# Changing a nanobody's loops against a bacterial metal chaperone

The surface this nanobody covers is made of a helix, the strands beside it and nearby loops, with hydrophobic side chains in the middle and charged ones around the rim. It belongs to a putative bacterial metal chaperone, possibly just one domain of it.

Target: MINNIEGFTSVSYETFEPFSLRKFQYFLDNQISQNVFRAKGILWFMESERKHIFHLSGKRFSLDDEEWTKEKSNKIVLIGKNLDHQTIKNQLSSCRFNSD

Starting nanobody: QVQLVESGGGSVQAGGSLRLSCAASGKTSLINGMGWFRQAPGKEREGVAALNLGGGSTYYADSVKGRFTVSLDNAKNTVYLQMNSLKPEDTALYYCAAPILSFGRYNDEEEYKYWGQGTQVTVSA

Modelled complex:
């Protein structure tokens, strides 16, 4: 049996609503699956006027920032193995500033 | 977007104590932690202690463990560094700093976006 590389998937999430910085920190600390190996995102936090560029690769994180030149949005892609797509989308949707 | 102001520095004899303060103002909802760094003359700036505001996790450099304690006063948006059993090698300019997101590398200057101007601590033998 050939090892199945099809367990390697990506989850995309996009919203035109701002995230709460505290809720996104909670997601990173407590919810993000250990099976996520890479992530990239353009993040809009209600608390910040700037565009934030998020990268995750292995255990290395980075967050850069720059001015918005387009309509503000949150766009994030997570790449990993055996990811629960609906759970991840729900977790990210809960990061919205106005979510309850 | 956030300003940090240190205070409480000064001169003290070895074995003495000082308490540093780091008051945050502006859009303080942008920060989820605060860290303390220090730079002695002719040396690189190094991480000393840090506090995660959300989870309460702390970090201490090996050289200060057991002697220094970080704490938070939520009502004043102020983080403190209690420095006990001070040694001449603790002499440095002390800075507070704050990240936007915390990634667990509390002693890495690159995780910190906002910086204070520093407060001098001088410990004489």
């Amino acid at each position: 049996m050939i090892n199945n590389i099809e367990g390697f998937t990506s989850v995309s999430y996009e919203t035109f609503e701002p995230f709460s910085l505290r809720k996104f920190q909670y997601f990173l600390d407590n919810q993000i699956s250990q099976n996520v190996f890479r992530a990239k995102g353009i993040l809009w936090f209600m608390e910040s006027e700037r565009k934030h560029i998020f990268h995750l690769s292995g255990k290395r994180f980075s967050l850069d920032d720059e001015e918005w030149t387009k309509e503000k949005s949150n766009k994030i892609v997570l790449i990993g193995k055996n990811l629960d797509h609906q759970t991840i989308k729900n977790q990210l949707s809960s990061c919205r500033f106005n979510s309850d | 977007q956030v300003q940090l102001v240190e205070s409480g520095g000064g001169s003290v004899q070895a074995g003495g104590s000082l308490r540093l303060s780091c008051a945050a103002s502006g859009k303080t909802s942008l920060i989820n932690g605060m860290g303390w760094f220090r730079q002695a003359p002719g040396k690189e700036r190094e991480g000393v202690a840090a506090l995660n505001l959300g989870g309460g996790s702390t970090y201490y450099a090996d050289s200060v463990k057991g002697r220094f304690t970080v704490s938070l006063d939520n009502a004043k948006n102020t983080v403190y560094l209690q420095m006990n059993s001070l040694k001449p090698e603790d002499t440095a300019l002390y800075y507070c700093a704050a990240p936007i997101l915390s990634f667990g590398r509390y002693n890495d200057e690159e995780e910190y976006k906002y910086w204070g101007q520093g407060t001098q601590v001088t410990v004489s033998a």

Residues are numbered sequentially along each chain, without an antibody numbering scheme. The structures and every effect on binding described here come from computation, not experiment.

At the start, the nanobody's CDR3 lays I100, L101 and F103 over a patch formed by the target's L21, F24, L28, F54, F61 and L63. At the rim, the binder's K27 and K113 form salt bridges with the target's E49 and D65, respectively. Each mutant is compared with its parent, the best design so far.

## L30D

The binder's L30, in CDR1, packs against the target's loop residues E47 and S48. Replacing it with aspartate is predicted to impair binding severely.

The mutant has no reliable pose. Aspartate removes nonpolar surface and brings a negative charge to an acidic loop, and either could be costly. L30 stays.

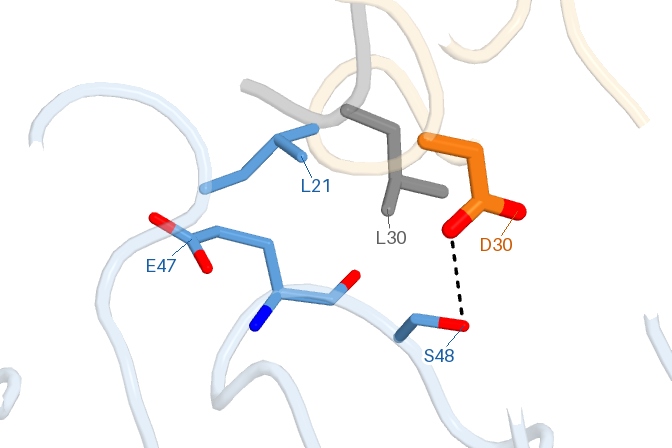
L30D near the target's L21, E47 and S48, with the old side chain in gray, the new one in orange and target residues in blue. Dashes in these pictures mark polar contacts in a single prediction; the text follows the consensus of the predictions, so the two can differ.

## S29L and R105E

The binder's S29, in CDR1, grazes the target's L21 and E47, while R105, in CDR3, brushes its K59 and R60. With leucine and glutamate in their places, predicted affinity falls sharply.

The model cannot place this mutant with confidence. Glutamate looks well suited to basic neighbors and leucine might crowd the interface, but their effects cannot be separated. Neither is kept.

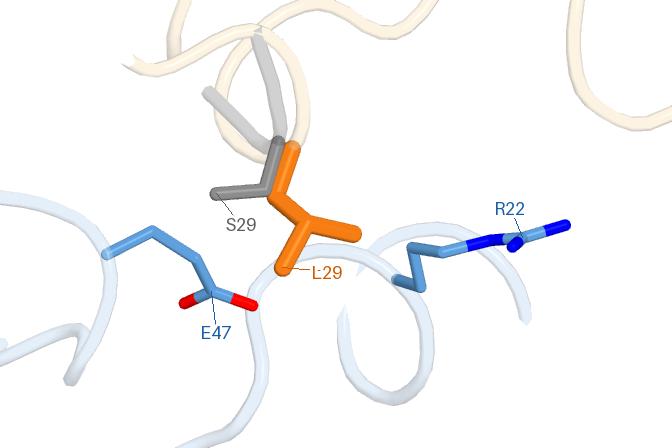
S29L by the target's R22 and E47, with the mutant laid onto the parent's pose.

## L30G and I31A

These changes shrink two CDR1 residues: L30, which rests on the target's E47 and S48, and I31, which only skims its L21. The predicted effect is strongly negative.

No dependable pose emerges. Lost packing and a floppier loop are plausible causes, though neither change is tested alone. The parent stands.

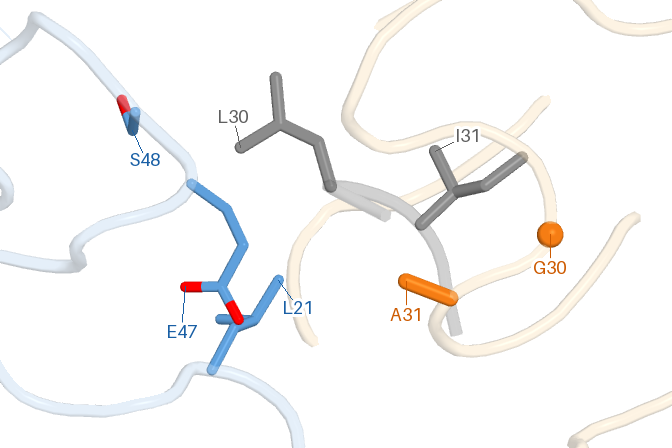
L30G and I31A near the target's L21, E47 and S48, with the mutant laid onto the parent's pose.

## N52R

The binder's N52, in CDR2, hardly reaches D29 on the target's helix. With arginine here, predicted binding is stronger.

R52 forms a salt bridge with D29, probably because it supplies both the reach and the positive charge that asparagine lacks. Elsewhere, the binder's N32 gains a hydrogen bond to the target's Q25, and L101 and F103 gain packing against the target's F54 and L56, respectively. This mutant becomes the parent.

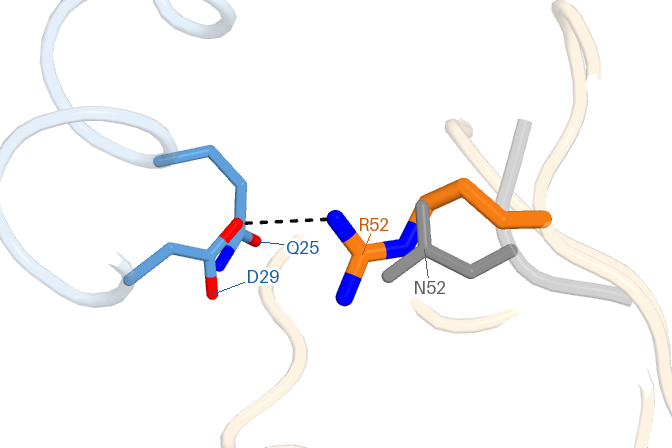
N52R beside the target's Q25 and D29.

## S29H

In this parent, the binder's S29 lightly touches the target's L21, R22 and E47. Histidine at this position is predicted to destabilize the complex greatly.

The pose becomes uncertain. Since this is the only change, the result suggests that a ring is hard to accommodate here: a residue with few contacts may still have little room. Serine remains.

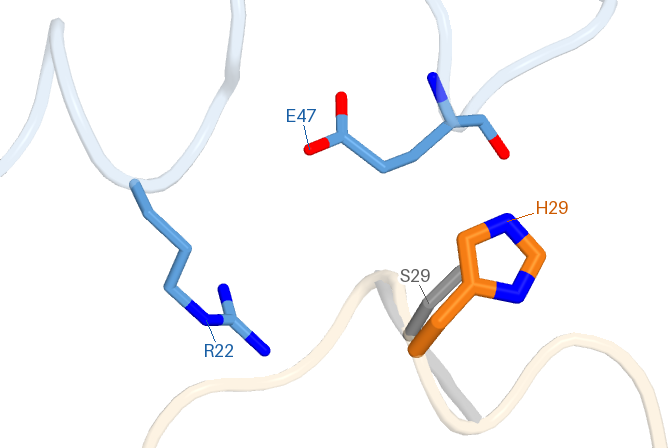
S29H by the target's R22 and E47, with the mutant laid onto the parent's pose.

## S29F and N32P

Phenylalanine replaces the binder's S29, with its glancing contacts, and proline replaces N32, the CDR1 residue that hydrogen-bonds to the target's Q25. Predicted affinity falls steeply.

There is no trustworthy pose to inspect. Phenylalanine may share histidine's apparent problem of size, while proline cannot donate a hydrogen bond and constrains the backbone. Either could be responsible, and both are discarded.

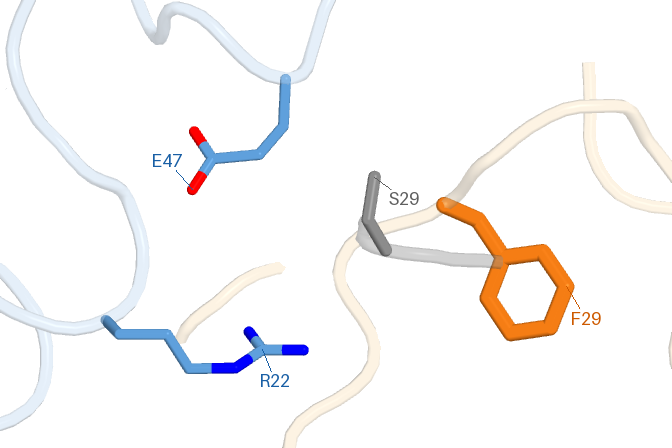
S29F by the target's R22 and E47, with the mutant laid onto the parent's pose.

## G54L

The binder's G54, in CDR2, makes no consistent contact with the target. Giving it a leucine side chain leaves predicted binding about the same.

L54 packs against the target's R22, and the binder's K27 adds packing against E49. However, the hydrogen bond from N32 to the target's Q25 disappears, as does a salt bridge from the binder's E110 to R60. Gains and losses may cancel, and the parent is unchanged.

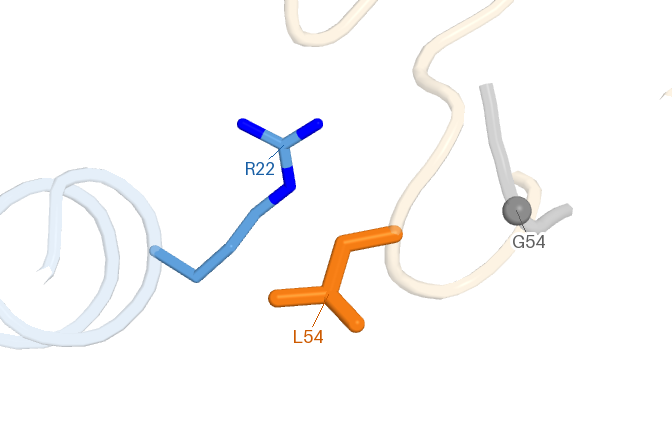
G54L next to the target's R22.

## S29N and L101M

The binder's S29 sits at the edge of the interface, whereas L101 is central, contacting the target's L21, F24, Q25, L28, F54, F61 and L63. With asparagine at 29 and methionine at 101, predicted binding is much weaker.

N29 packs against the target's E47. M101 keeps most of leucine's partners but loses F54 and F61, and the binder's F103 and E111 lose their packing on L56 and F61, respectively. Flexible, unbranched methionine may fill the patch less well, although S29N could also contribute. Neither change is carried forward.

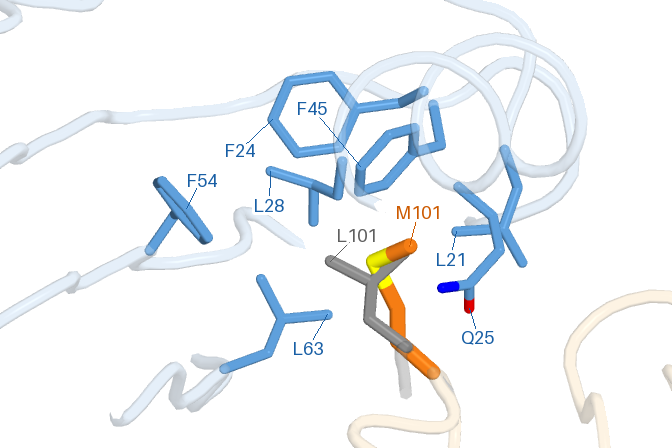
L101M among the target's L21, F24, Q25, L28, F45, F54 and L63.

## S29D

Here aspartate alone replaces the binder's S29, which grazes the target's L21, R22 and E47. The predicted effect is essentially neutral.

D29 of the binder packs against the target's E47. Meanwhile L101 trades the target's F54 for F45, and E110 loses its salt bridge to R60. Aspartate may be compact enough to fit, with the nearby R22 perhaps offsetting repulsion from E47. The parent keeps serine.

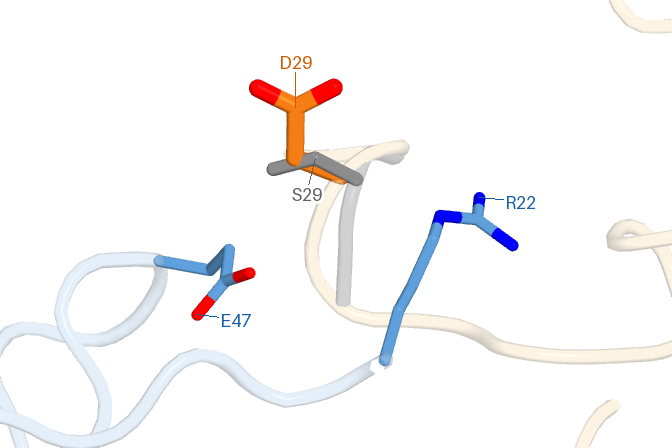
S29D by the target's R22 and E47.

## G54L and G55D

Neither of these adjacent CDR2 glycines holds a steady contact with the target. Changing them to leucine and aspartate is predicted to improve binding.

L54 now packs against the target's Q25, while D55 finds no consistent partner. G54L alone was neutral on the same parent, so D55 makes the difference, at least alongside leucine. Its contacts do not explain why; it may influence the loop's shape. Both changes join R52 in the new parent.

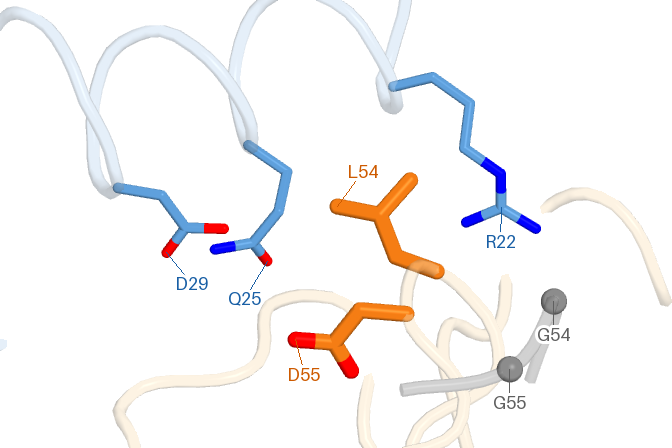
G54L and G55D near the target's R22, Q25 and D29, with the old binder laid onto the new pose.

## S29D alongside L54 and D55

With CDR2 altered, the binder's S29 still just brushes the target's L21, R22 and E47. Substituting aspartate in this setting barely moves predicted affinity.

The aspartate again rests against E47, and the binder's R105 loses a hydrogen bond to the backbone of the target's K59. The position seems to tolerate this small side chain without benefiting from it, so S29 stays.

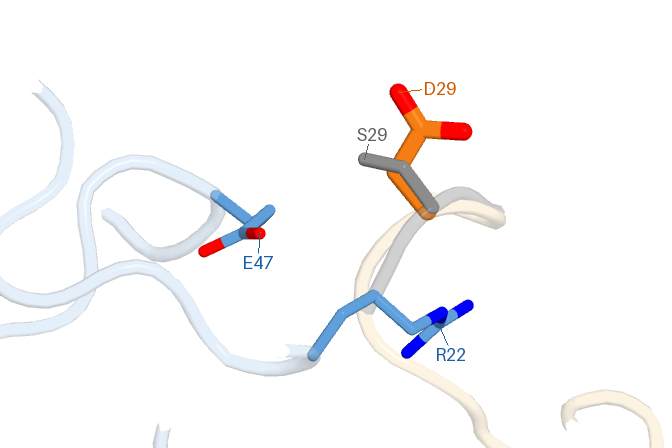
S29D in the updated parent, near the target's R22 and E47.

## F103L

The binder's F103, in CDR3, lies against the target's L28 and F61. When it becomes leucine, predicted affinity rises.

L103 keeps both partners and adds packing against the target's R60, although the binder's Q1 loses a hydrogen bond to the backbone of E49. A smaller, branched hydrophobic group may settle against this strand more comfortably than a flat ring. The parent now carries L103 too.

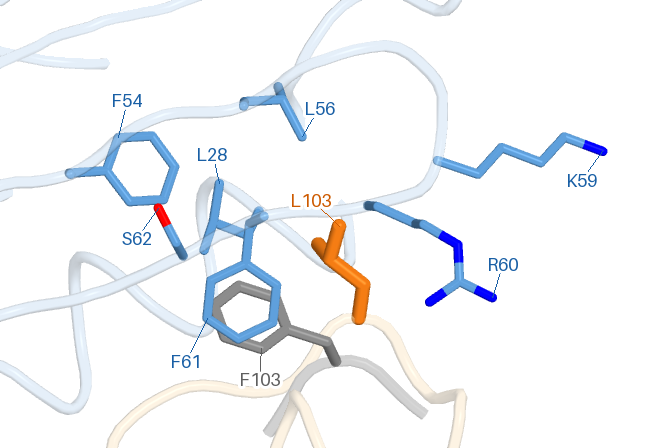
F103L among the target's L28, F54, L56, K59, R60, F61 and S62.

## S102D and K113N

In CDR3, S102 makes a backbone hydrogen bond to the target's Q25, and K113 pairs with its D65. Changing them to aspartate and asparagine has a large negative predicted effect.

The model finds no convincing pose. Asparagine cannot preserve the salt bridge, and aspartate at 102 could be repelled by the target's D29. The two explanations cannot be told apart, and both original residues stay.

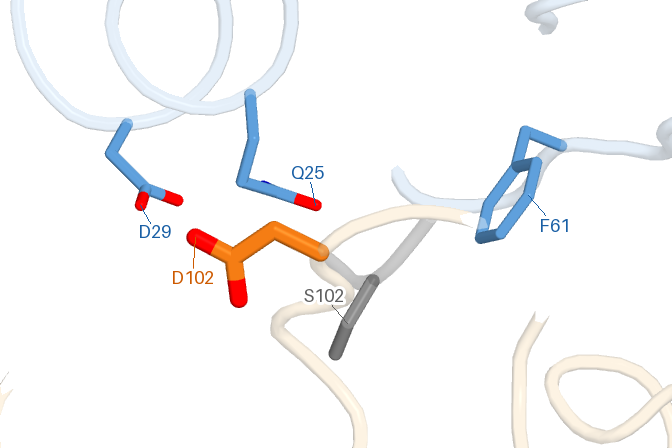
S102D near the target's Q25, D29 and F61, with the mutant laid onto the parent's pose.

## L30N

The binder's L30 still packs against the target's E47 and S48. Asparagine, similar in size but polar, is predicted to impair binding heavily.

N30 retains the contact with S48 and loses E47. Because asparagine is uncharged, repulsion cannot account for all the losses at this position. What aspartate, glycine and asparagine all lack is leucine's nonpolar bulk, which is probably what matters. Leucine is retained.

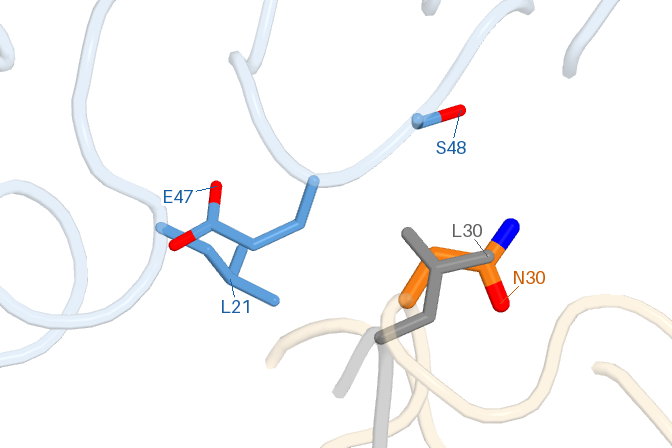
L30N near the target's L21, E47 and S48.

## L54P

The binder's L54 rests on Q25 of the target's helix. Proline in its place leaves predicted binding roughly unchanged.

P54 only skims the target's Q25 and D29, and the binder's Q1 regains its hydrogen bond to the E49 backbone. Like the neutral result for G54L alone, this suggests that leucine's packing here contributes little. The parent keeps L54.

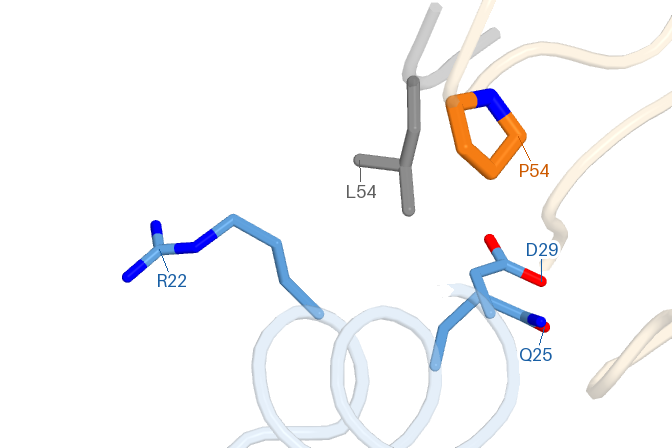
L54P near the target's R22, Q25 and D29.

## L101F and R105E

The binder's L101 fills the middle of the target's hydrophobic patch, and R105 sits close to the like-charged R60 of the target. Phenylalanine and glutamate together are predicted to destabilize the complex severely.

No well-defined pose results. The ring may be too large for leucine's place. Yet both mutants containing R105E fare badly, so the seemingly sensible charge reversal is also suspect, though never tested alone. Neither change is kept.

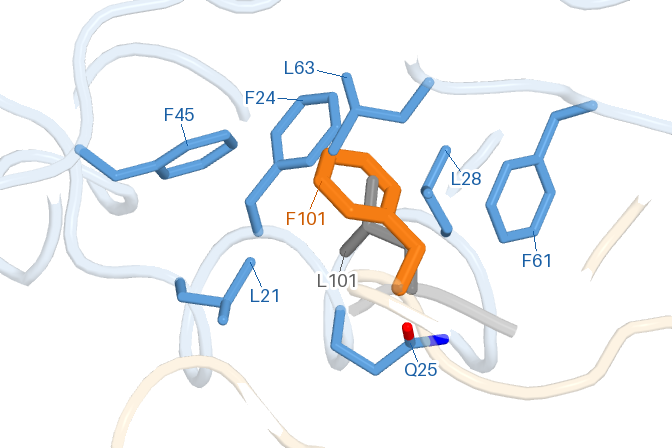
L101F among the target's L21, F24, Q25, L28, F45, F61 and L63.

## What this target wants from a binder

The best design carries N52R, G54L, G55D and F103L. Its modelled interface is confident, and its predicted binding is much stronger than that of the starting nanobody.

Final nanobody: QVQLVESGGGSVQAGGSLRLSCAASGKTSLINGMGWFRQAPGKEREGVAALRLLDGSTYYADSVKGRFTVSLDNAKNTVYLQMNSLKPEDTALYYCAAPILSLGRYNDEEEYKYWGQGTQVTVSA

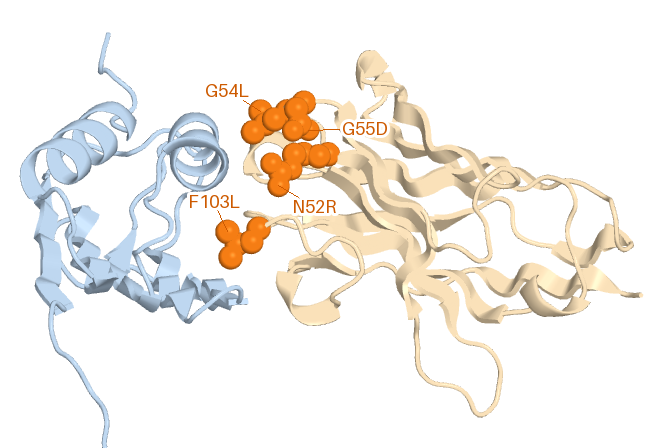
The final complex, with the target in pale blue, the binder in pale orange and the side chains that differ from the start as orange spheres.

The predictions favor a branched, aliphatic center in CDR3. I100 covers the target's L21 and L63, L101 reaches across the hydrophobic patch, and leucine does better than phenylalanine at 103, against L28, R60 and F61. Methionine and phenylalanine at 101 appear only in poorly performing double mutants, so leucine is the safer choice.

Around that center, the modelled complex pairs opposite charges. Arginine at 52, facing the target's D29, is the addition with direct support. The binder's K27 and K113 meet the target's E49 and D65, and its D108 and E110 both meet R60. The binder's S102 holds Q25 through a backbone hydrogen bond.

In CDR1, the predictions favor leucine at 30 and a small residue, serine or aspartate, at 29. In CDR2, they favor aspartate at 55 alongside leucine or proline at 54. They argue against polar replacements at 30 and bulky ones at 29, and they give no support to reversing the charge at 105, however inviting the target's neighboring R60 makes it look.